# Mutating a minibinder against a Variovorax YbaY family lipoprotein

The target, a YbaY family lipoprotein from an unclassified Variovorax: MNTTTSTDKAPALRVTGSVTFRERIALDPSAEIVVHLLDVSRMDVAAVVLAEQRIRADGRQVPFNFALSVDPARIDPRMRYNVSARILQGDKLLFISDTAYPVLTQGRGTTADLMLVRVAR

The starting binder, 88 residues long: SEKEKEIKKLVRKLIRALKKKDIKEVMEVLEELEKLGVYVIIFLDEDGNVQLSVINNNGKMITYTLGVKFSSKDGKIKLVKKYEEEEQ

Predicted starting complex, target first:
């Protein structure tokens, strides 16, 4: 049996951008910014999370830059992909994206600059 | 857990109510989810389809794109409960 030599597969597709909000409040250092690349192509079923980055605030404040890596084989040019983000402190939701941020397909690029909204309890 | 099972039942009920455009039932289910500490974010994507995100009280999120389109004639759904700022 001949096996084709495998090479290390580098991430070939990057989705980058920023996460911010308008409120002039400082994040606790323990706050986490969670950024997702979602496959939202299928209706009425849970979206697939294709990539995730978690960023601790660590005394930094908005904007936060993110970079998601995804295997291009998982991207179908006919399908739909969104970036979403939220900010958590422990289990408490502080901020979340409330608009779609489409990327990668349907004439969209590889960047998204997210403006989050503050969540009331 | 029992709480997670109840949340799943309410989310299925919410999805059905959204697809029927039964705004009264939507608001009733949202109230029940709030009592359980669940955040729900609802907005429209560029195609007018409903995007629904459910964040449990442990911070985990599930997102759905629903096969239903809303317009102004369908009434208004509060998409995200936001803080309102008042200028002093």
């Amino acid at each position: 049996m001949n096996t084709t030599t495998s090479t290390d597969k580098a991430p070939a597709l990057r989705v980058t951008g920023s996460v911010t909000f308008r409120e002039r409040i400082a994040l606790d250092p323990s706050a986490e910014i969670v950024v997702h690349l979602l496959d939202v192509s299928r209706m009425d079923v849970a979206a697939v999370v294709l990539a995730e980055q978690r960023i601790r605030a660590d005394g930094r404040q908005v904007p936060f830059n993110f970079a998601l890596s995804v295997d291009p084989a998982r991207i179908d040019p006919r399908m739909r992909y969104n970036v979403s983000a939220r900010i958590l402190q422990g289990d408490k939701l502080l901020f979340i994206s409330d608009t779609a941020y489409p990327v990668l397909t349907q004439g969209r690029g590889t960047t998204a600059d997210l403006m989050l909204v503050r969540v009331a309890r | 857990s029992e709480k997670e099972k109840e949340i799943k039942k309410l989310v299925r009920k919410l999805i059905r109510a959204l697809k029927k455009k039964d705004i009264k039932e939507v608001m009733e289910v949202l109230e029940e989810l709030e009592k359980l500490g669940v955040y729900v974010i609802i907005f429209l994507d560029e195609d007018g389809n409903v995007q629904l995100s459910v964040i449990n009280n442990n911070g985990k999120m599930i997102t759905y794109t629903l096969g239903v389109k809303f317009s102004s004639k369908d009434g208004k759904i509060k998409l995200v409960k936001k803080y309102e700022e008042e200028e002093q």

The site covered target strand residues, including L38, R86, L93 and I96, and the loops around D44, D91 and D98. All structures were computed rather than measured, so read every effect on binding as a prediction.

A script chose the mutations, and each variant was made from the working design, meaning the best binder so far. Mutations always refer to the binder, and target residues are labeled as such.

## The loops and strands facing target D44, R86 and D98

The first variant combined G67D and E85D, both in loops. G67 hydrogen bonded through its backbone to target D44, while E85 sat near the like-charged target E23. Predicted binding remained comparable, so the starting binder stayed as the working design. D67 kept the hydrogen bond and packed against target M43, but put a negative charge beside target D44. D85 had no steady contact, so one repulsion may have been traded for another.

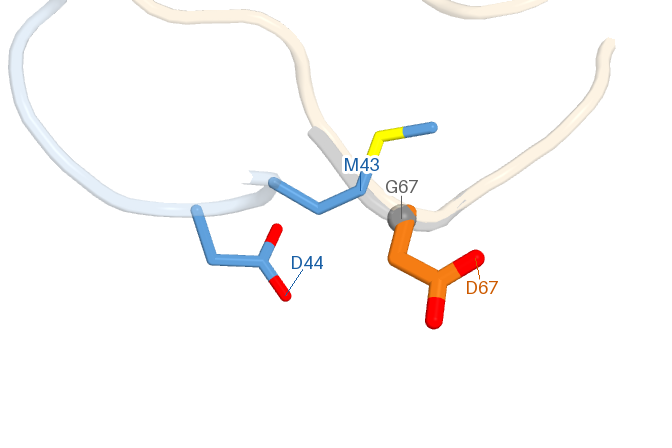
G67D beside target M43 and D44, with the old side chain in gray, the new one in orange and target residues in blue. In every panel, a dashed line is a polar contact in that particular model; the discussion ignores those that don't recur across predictions.

Next came G59D and K82M. The backbone of G59, in strand 3, hydrogen bonded to target R86, and loop residue K82 formed a salt bridge with target D98 and touched target V117. This variant was modeled as the weaker binder. D59 gained salt bridges to target R54 and R86 but sat near target E32, while M82 lost the lysine's contacts. Those costs may have outweighed the new charge pairs.

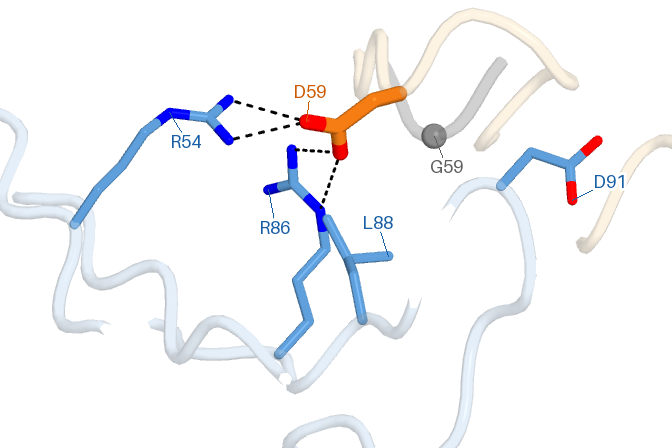
G59D with target R54, R86, L88 and D91.

F43R was paired with E85K. F43, in strand 1, lay against target D98, T99 and A100, and E85 was near target E23. Predicted binding trailed far behind that of the working design. The binder could not be placed reliably, leaving no new contacts to interpret. Putting a charge where an aromatic ring had packed is a plausible cause, though E85K could have contributed.

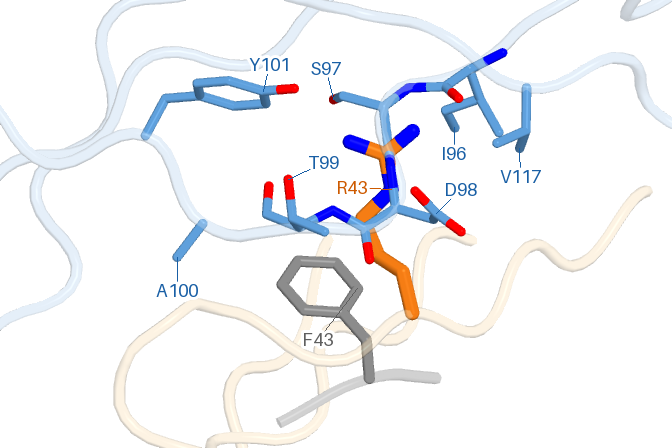
F43R, laid onto the earlier design's pose, with target I96 through Y101 and V117.

Another variant carried the loop mutations D47E and L66V. D47 formed a salt bridge with target R80, and L66 only grazed target M43 and D44. The computed outcome was an improvement, and both mutations entered the working design. E47 now only brushed target R80, V66 remained marginal, and binder I15 in helix 1 gained packing against target D44. The binder may have settled differently, but the local contacts did not explain the gain.

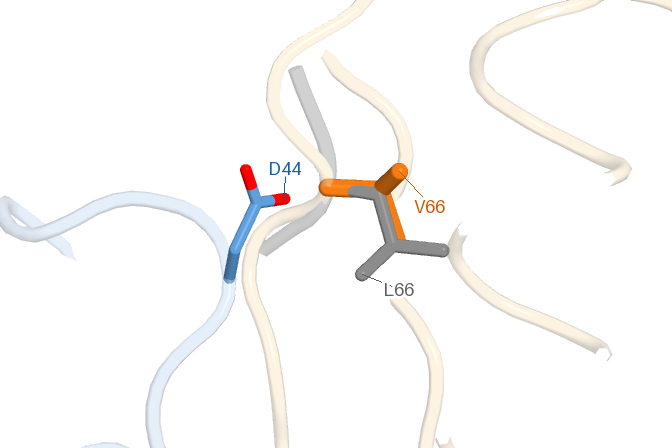
L66V next to target D44.

F43L and E86D changed the ring resting on target D98 through A100 and a loop residue just within reach of target A120. This form was predicted to perform far worse than the working design. L43 still met target D98 and T99 but no longer target A100. Leucine probably covered this patch less well than the flat ring, and new contacts elsewhere, such as binder Q51 bonding to target N82, apparently did not compensate.

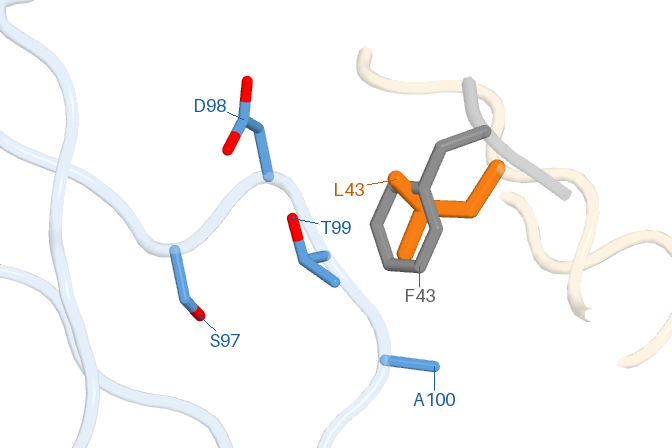
F43L with target S97, D98, T99 and A100.

## Strands 2 and 3 and the loop between them

Y64V came with K81N. Y64, in strand 3, packed against target V45 and A46, while loop residue K81 had no steady contact in this working design. Modeled binding deteriorated. V64 touched target D44 and V45 but left target A46, and N81 stayed unengaged. The smaller side chain likely covered less of this nonpolar stretch.

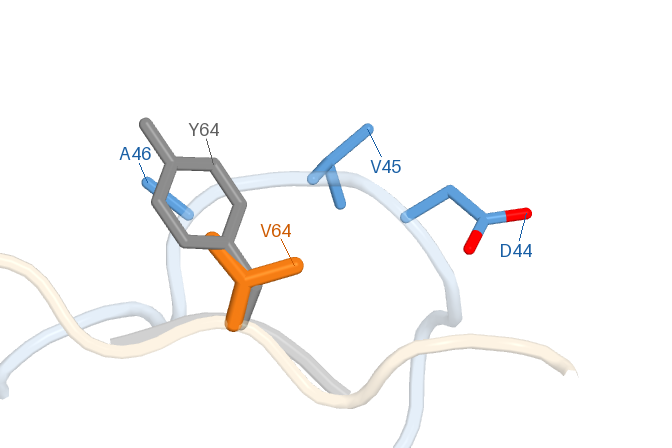
Y64V with target D44, V45 and A46.

I55A and N57R followed. I55, in strand 2, sat against target L93 and I96, and loop residue N57 skimmed target D91. The variant was predicted to be much the weaker binder. A55 scarcely reached target L93 and lost target I96, while R57 formed no salt bridge with target D91. Trimming isoleucine to a methyl group probably left a hydrophobic patch underfilled.

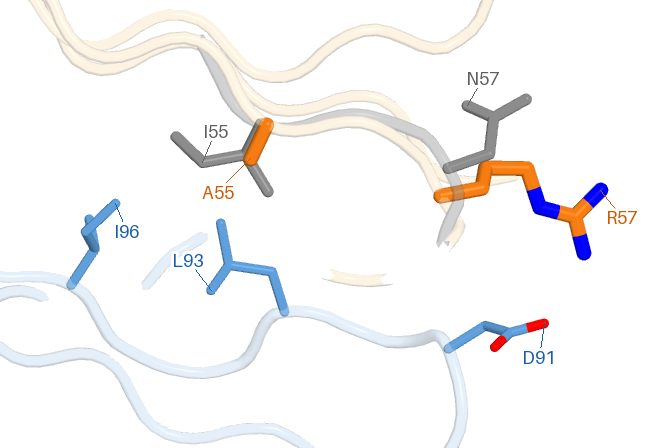
I55A and N57R with target D91, L93 and I96.

N58K and L79H both fell in loops. N58 made only glancing contact with target D91, and L79 had no consistent partner. Predicted binding surpassed that of the working design, and both mutations were carried forward. K58 formed a salt bridge with target D91, while H79 stayed off the target. A longer, positive side chain reaching the carboxylate is the likeliest explanation, although neither mutation was tested alone.

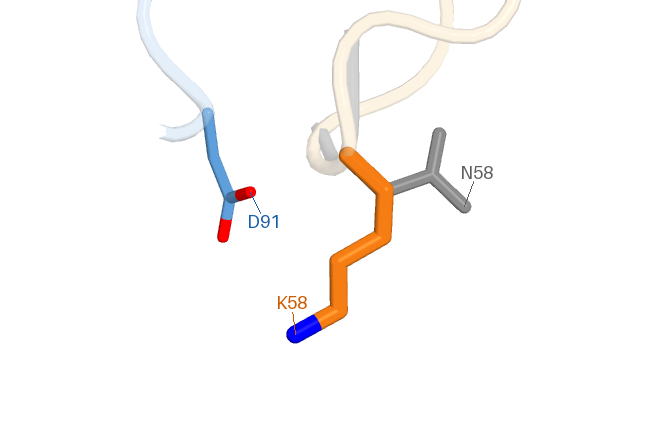
N58K beside target D91.

## The patches around target D98 and L38

F43L returned, now with K78R. F43 still covered target D98 through A100, and loop residue K78 now engaged target D98 through packing, a salt bridge and a hydrogen bond to its backbone. The predicted result was a decline. L43 again lost target A100, and R78 kept the polar interactions without the packing. The same loss in both F43L variants suggests that the ring's reach mattered.

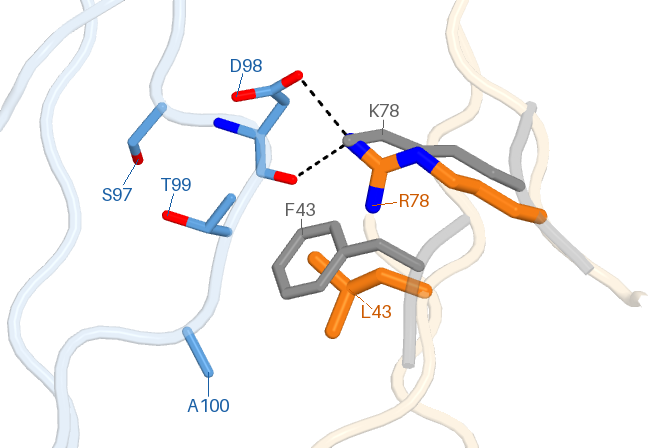
F43L and K78R with target S97 through A100.

E34H was combined with T63Q. E34, in helix 2, had no steady target contact. T63, in strand 3, packed against target L38 and A47 and paired backbone to backbone with the latter. This form was modeled on a par with the working design and was not kept. H34 stayed unengaged and Q63 preserved the threonine's contacts, plausibly because backbone pairing does not require one particular side chain.

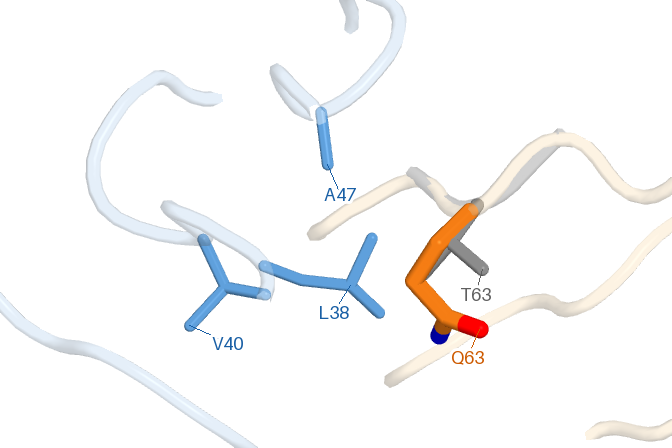
T63Q with target L38, V40 and A47.

T63Q was then tried with I55V, changing the threonine on target L38 and A47 and the isoleucine on target L93 and I96. Expected binding remained comparable. Q63 behaved as before, and V55 held target L93 while losing target I96. Valine may have retained enough hydrophobic bulk where alanine had not.

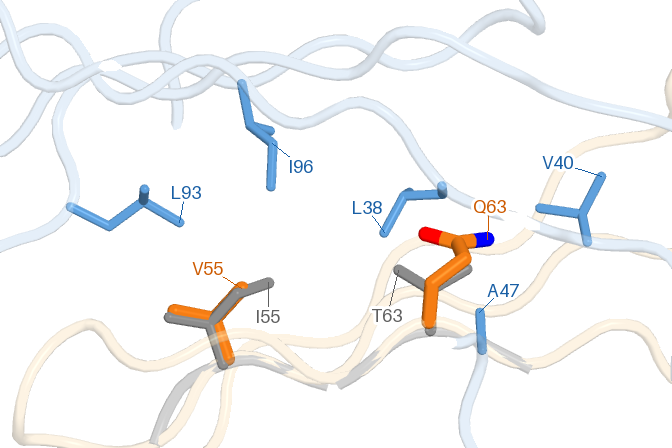
T63Q and I55V with target L38, V40, A47, L93 and I96.

## Strand 1 and the loops near the target's C-terminal stretch

E46D and K81R each preserved a charge. Loop residue E46 formed a salt bridge with target R108, and K81, in this working design, shared a backbone hydrogen bond with target A120. The variant was predicted to be neither stronger nor weaker. Both interactions survived, suggesting that neither depended on exact side-chain length.

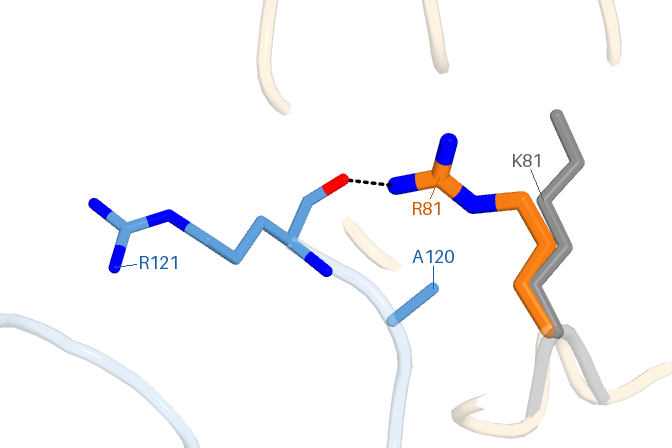
K81R with target A120 and R121.

Y39V was also paired with T63Q. Y39, in strand 1, rested on target L93 and V119, and T63 on target L38 and A47. Computed binding resembled that of the working design. V39 kept target L93 but lost target V119, and Q63 again held its contacts. The tyrosine ring therefore seemed dispensable here.

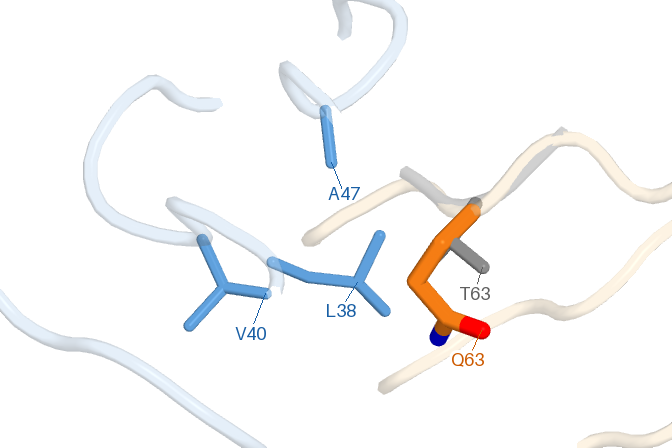
T63Q alongside target L38, V40 and A47.

I41V and Y83H came next. I41, in strand 1, packed against target I96 and D98, while loop residue Y83 met target R118 through packing and backbone pairing. The predicted outcome was essentially no change. All these contacts persisted, and H83 added a hydrogen bond to target R118. Such a bond may earn little when water can satisfy the same groups.

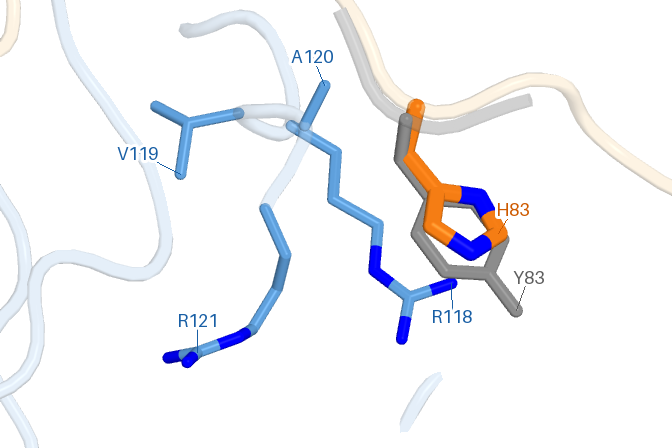
Y83H with target R118, V119, A120 and R121.

## The binder's strands and its C-terminal loop

T63E and K81M altered the threonine on target L38 and A47 and the lysine paired with target A120. This form was expected to perform worse than the working design. Backbone pairing held at both positions, and E63 gained a hydrogen bond to target S84 but stopped packing against target A47. Since glutamine had been tolerated, a charge beside the nonpolar target L38 may have been costly, though removing the K81 charge could also have mattered.

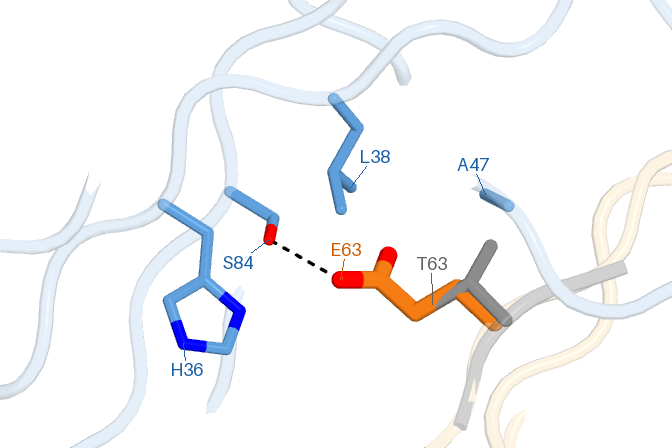
T63E with target H36, L38, A47 and S84.

M61Y was introduced with K82D. M61, in strand 3, lay against target R86, and K82 against target V117. Predicted binding deteriorated sharply. Y61 added packing with target S84 and I96, but D82 lost contact. Binder K58 also lost its salt bridge, and binder K78 and K81 their hydrogen bonds to the target backbone. The bulky ring, or the charge reversal near target D98, may have shifted the wider interface.

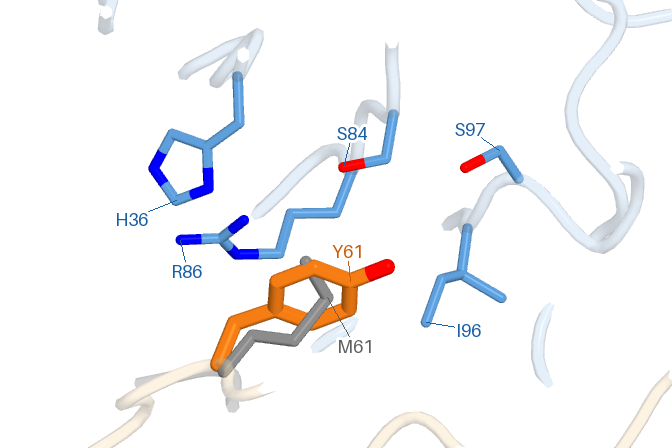
M61Y with target H36, S84, R86, I96 and S97.

Y39I and K78P changed the tyrosine on target L93 and V119 and the lysine holding target D98. The variant was computed to be the weaker binder. I39 kept the tyrosine's partners, whereas P78 made no lasting contact. Given the earlier tolerance of Y39V, proline is the likelier cause, since it removed the charge and restricted the loop's backbone.

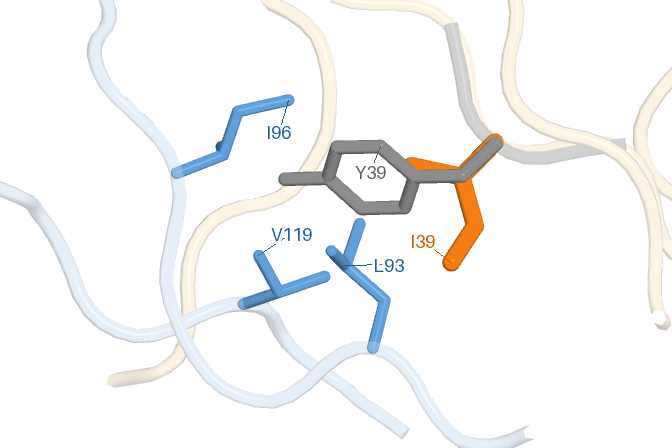
Y39I with target L93, I96 and V119.

## The whole interface

The best design carried D47E, N58K, L66V and L79H. Its interface was modeled with confidence, and it was predicted to bind better than the starting binder.

Its sequence: SEKEKEIKKLVRKLIRALKKKDIKEVMEVLEELEKLGVYVIIFLDEEGNVQLSVINNKGKMITYTVGVKFSSKDGKIKHVKKYEEEEQ

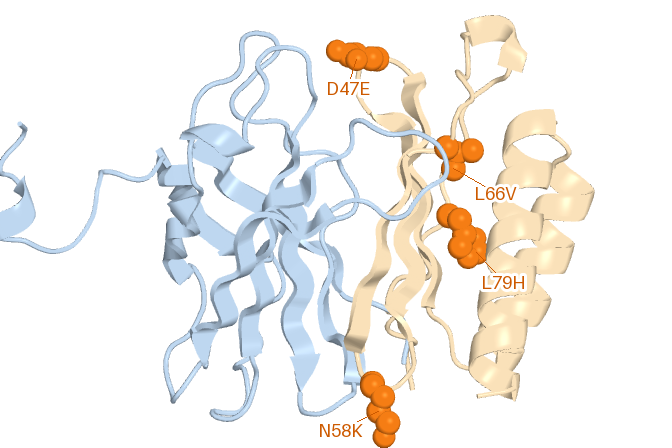
The final complex, with the target in pale blue, the binder in pale orange and side chains that differ from the start as orange spheres.

Because mutations came in pairs, preferences at single positions are inferences. The predictions favored a nonpolar binder face, with phenylalanine at 43 over target D98 through A100, and side chains at least as large as valine at 39, 41 and 55 around target L93 and I96. Along strand 3, they favored G59 and M61 at target R86, neutral threonine or glutamine at 63, and tyrosine at 64, with binder residues 63 and 65 pairing with the target backbone.

Around that face, the favored design matched charges: binder K19 with target D44, binder K58 with target D91, binder K78 with target D98, and an acidic binder residue at 46 with target R108. Binder K82 packed against target V117, while positions 81 and 83 paired through their backbones and tolerated arginine and histidine, respectively.

The predictions argued against leucine or arginine at 43, alanine at 55, tyrosine at 61, valine at 64, proline at 78, and acidic residues at 59, 63 or 82. Several of those variants gained contacts and still had weaker predicted binding, so check what a mutation displaces as well as what it adds.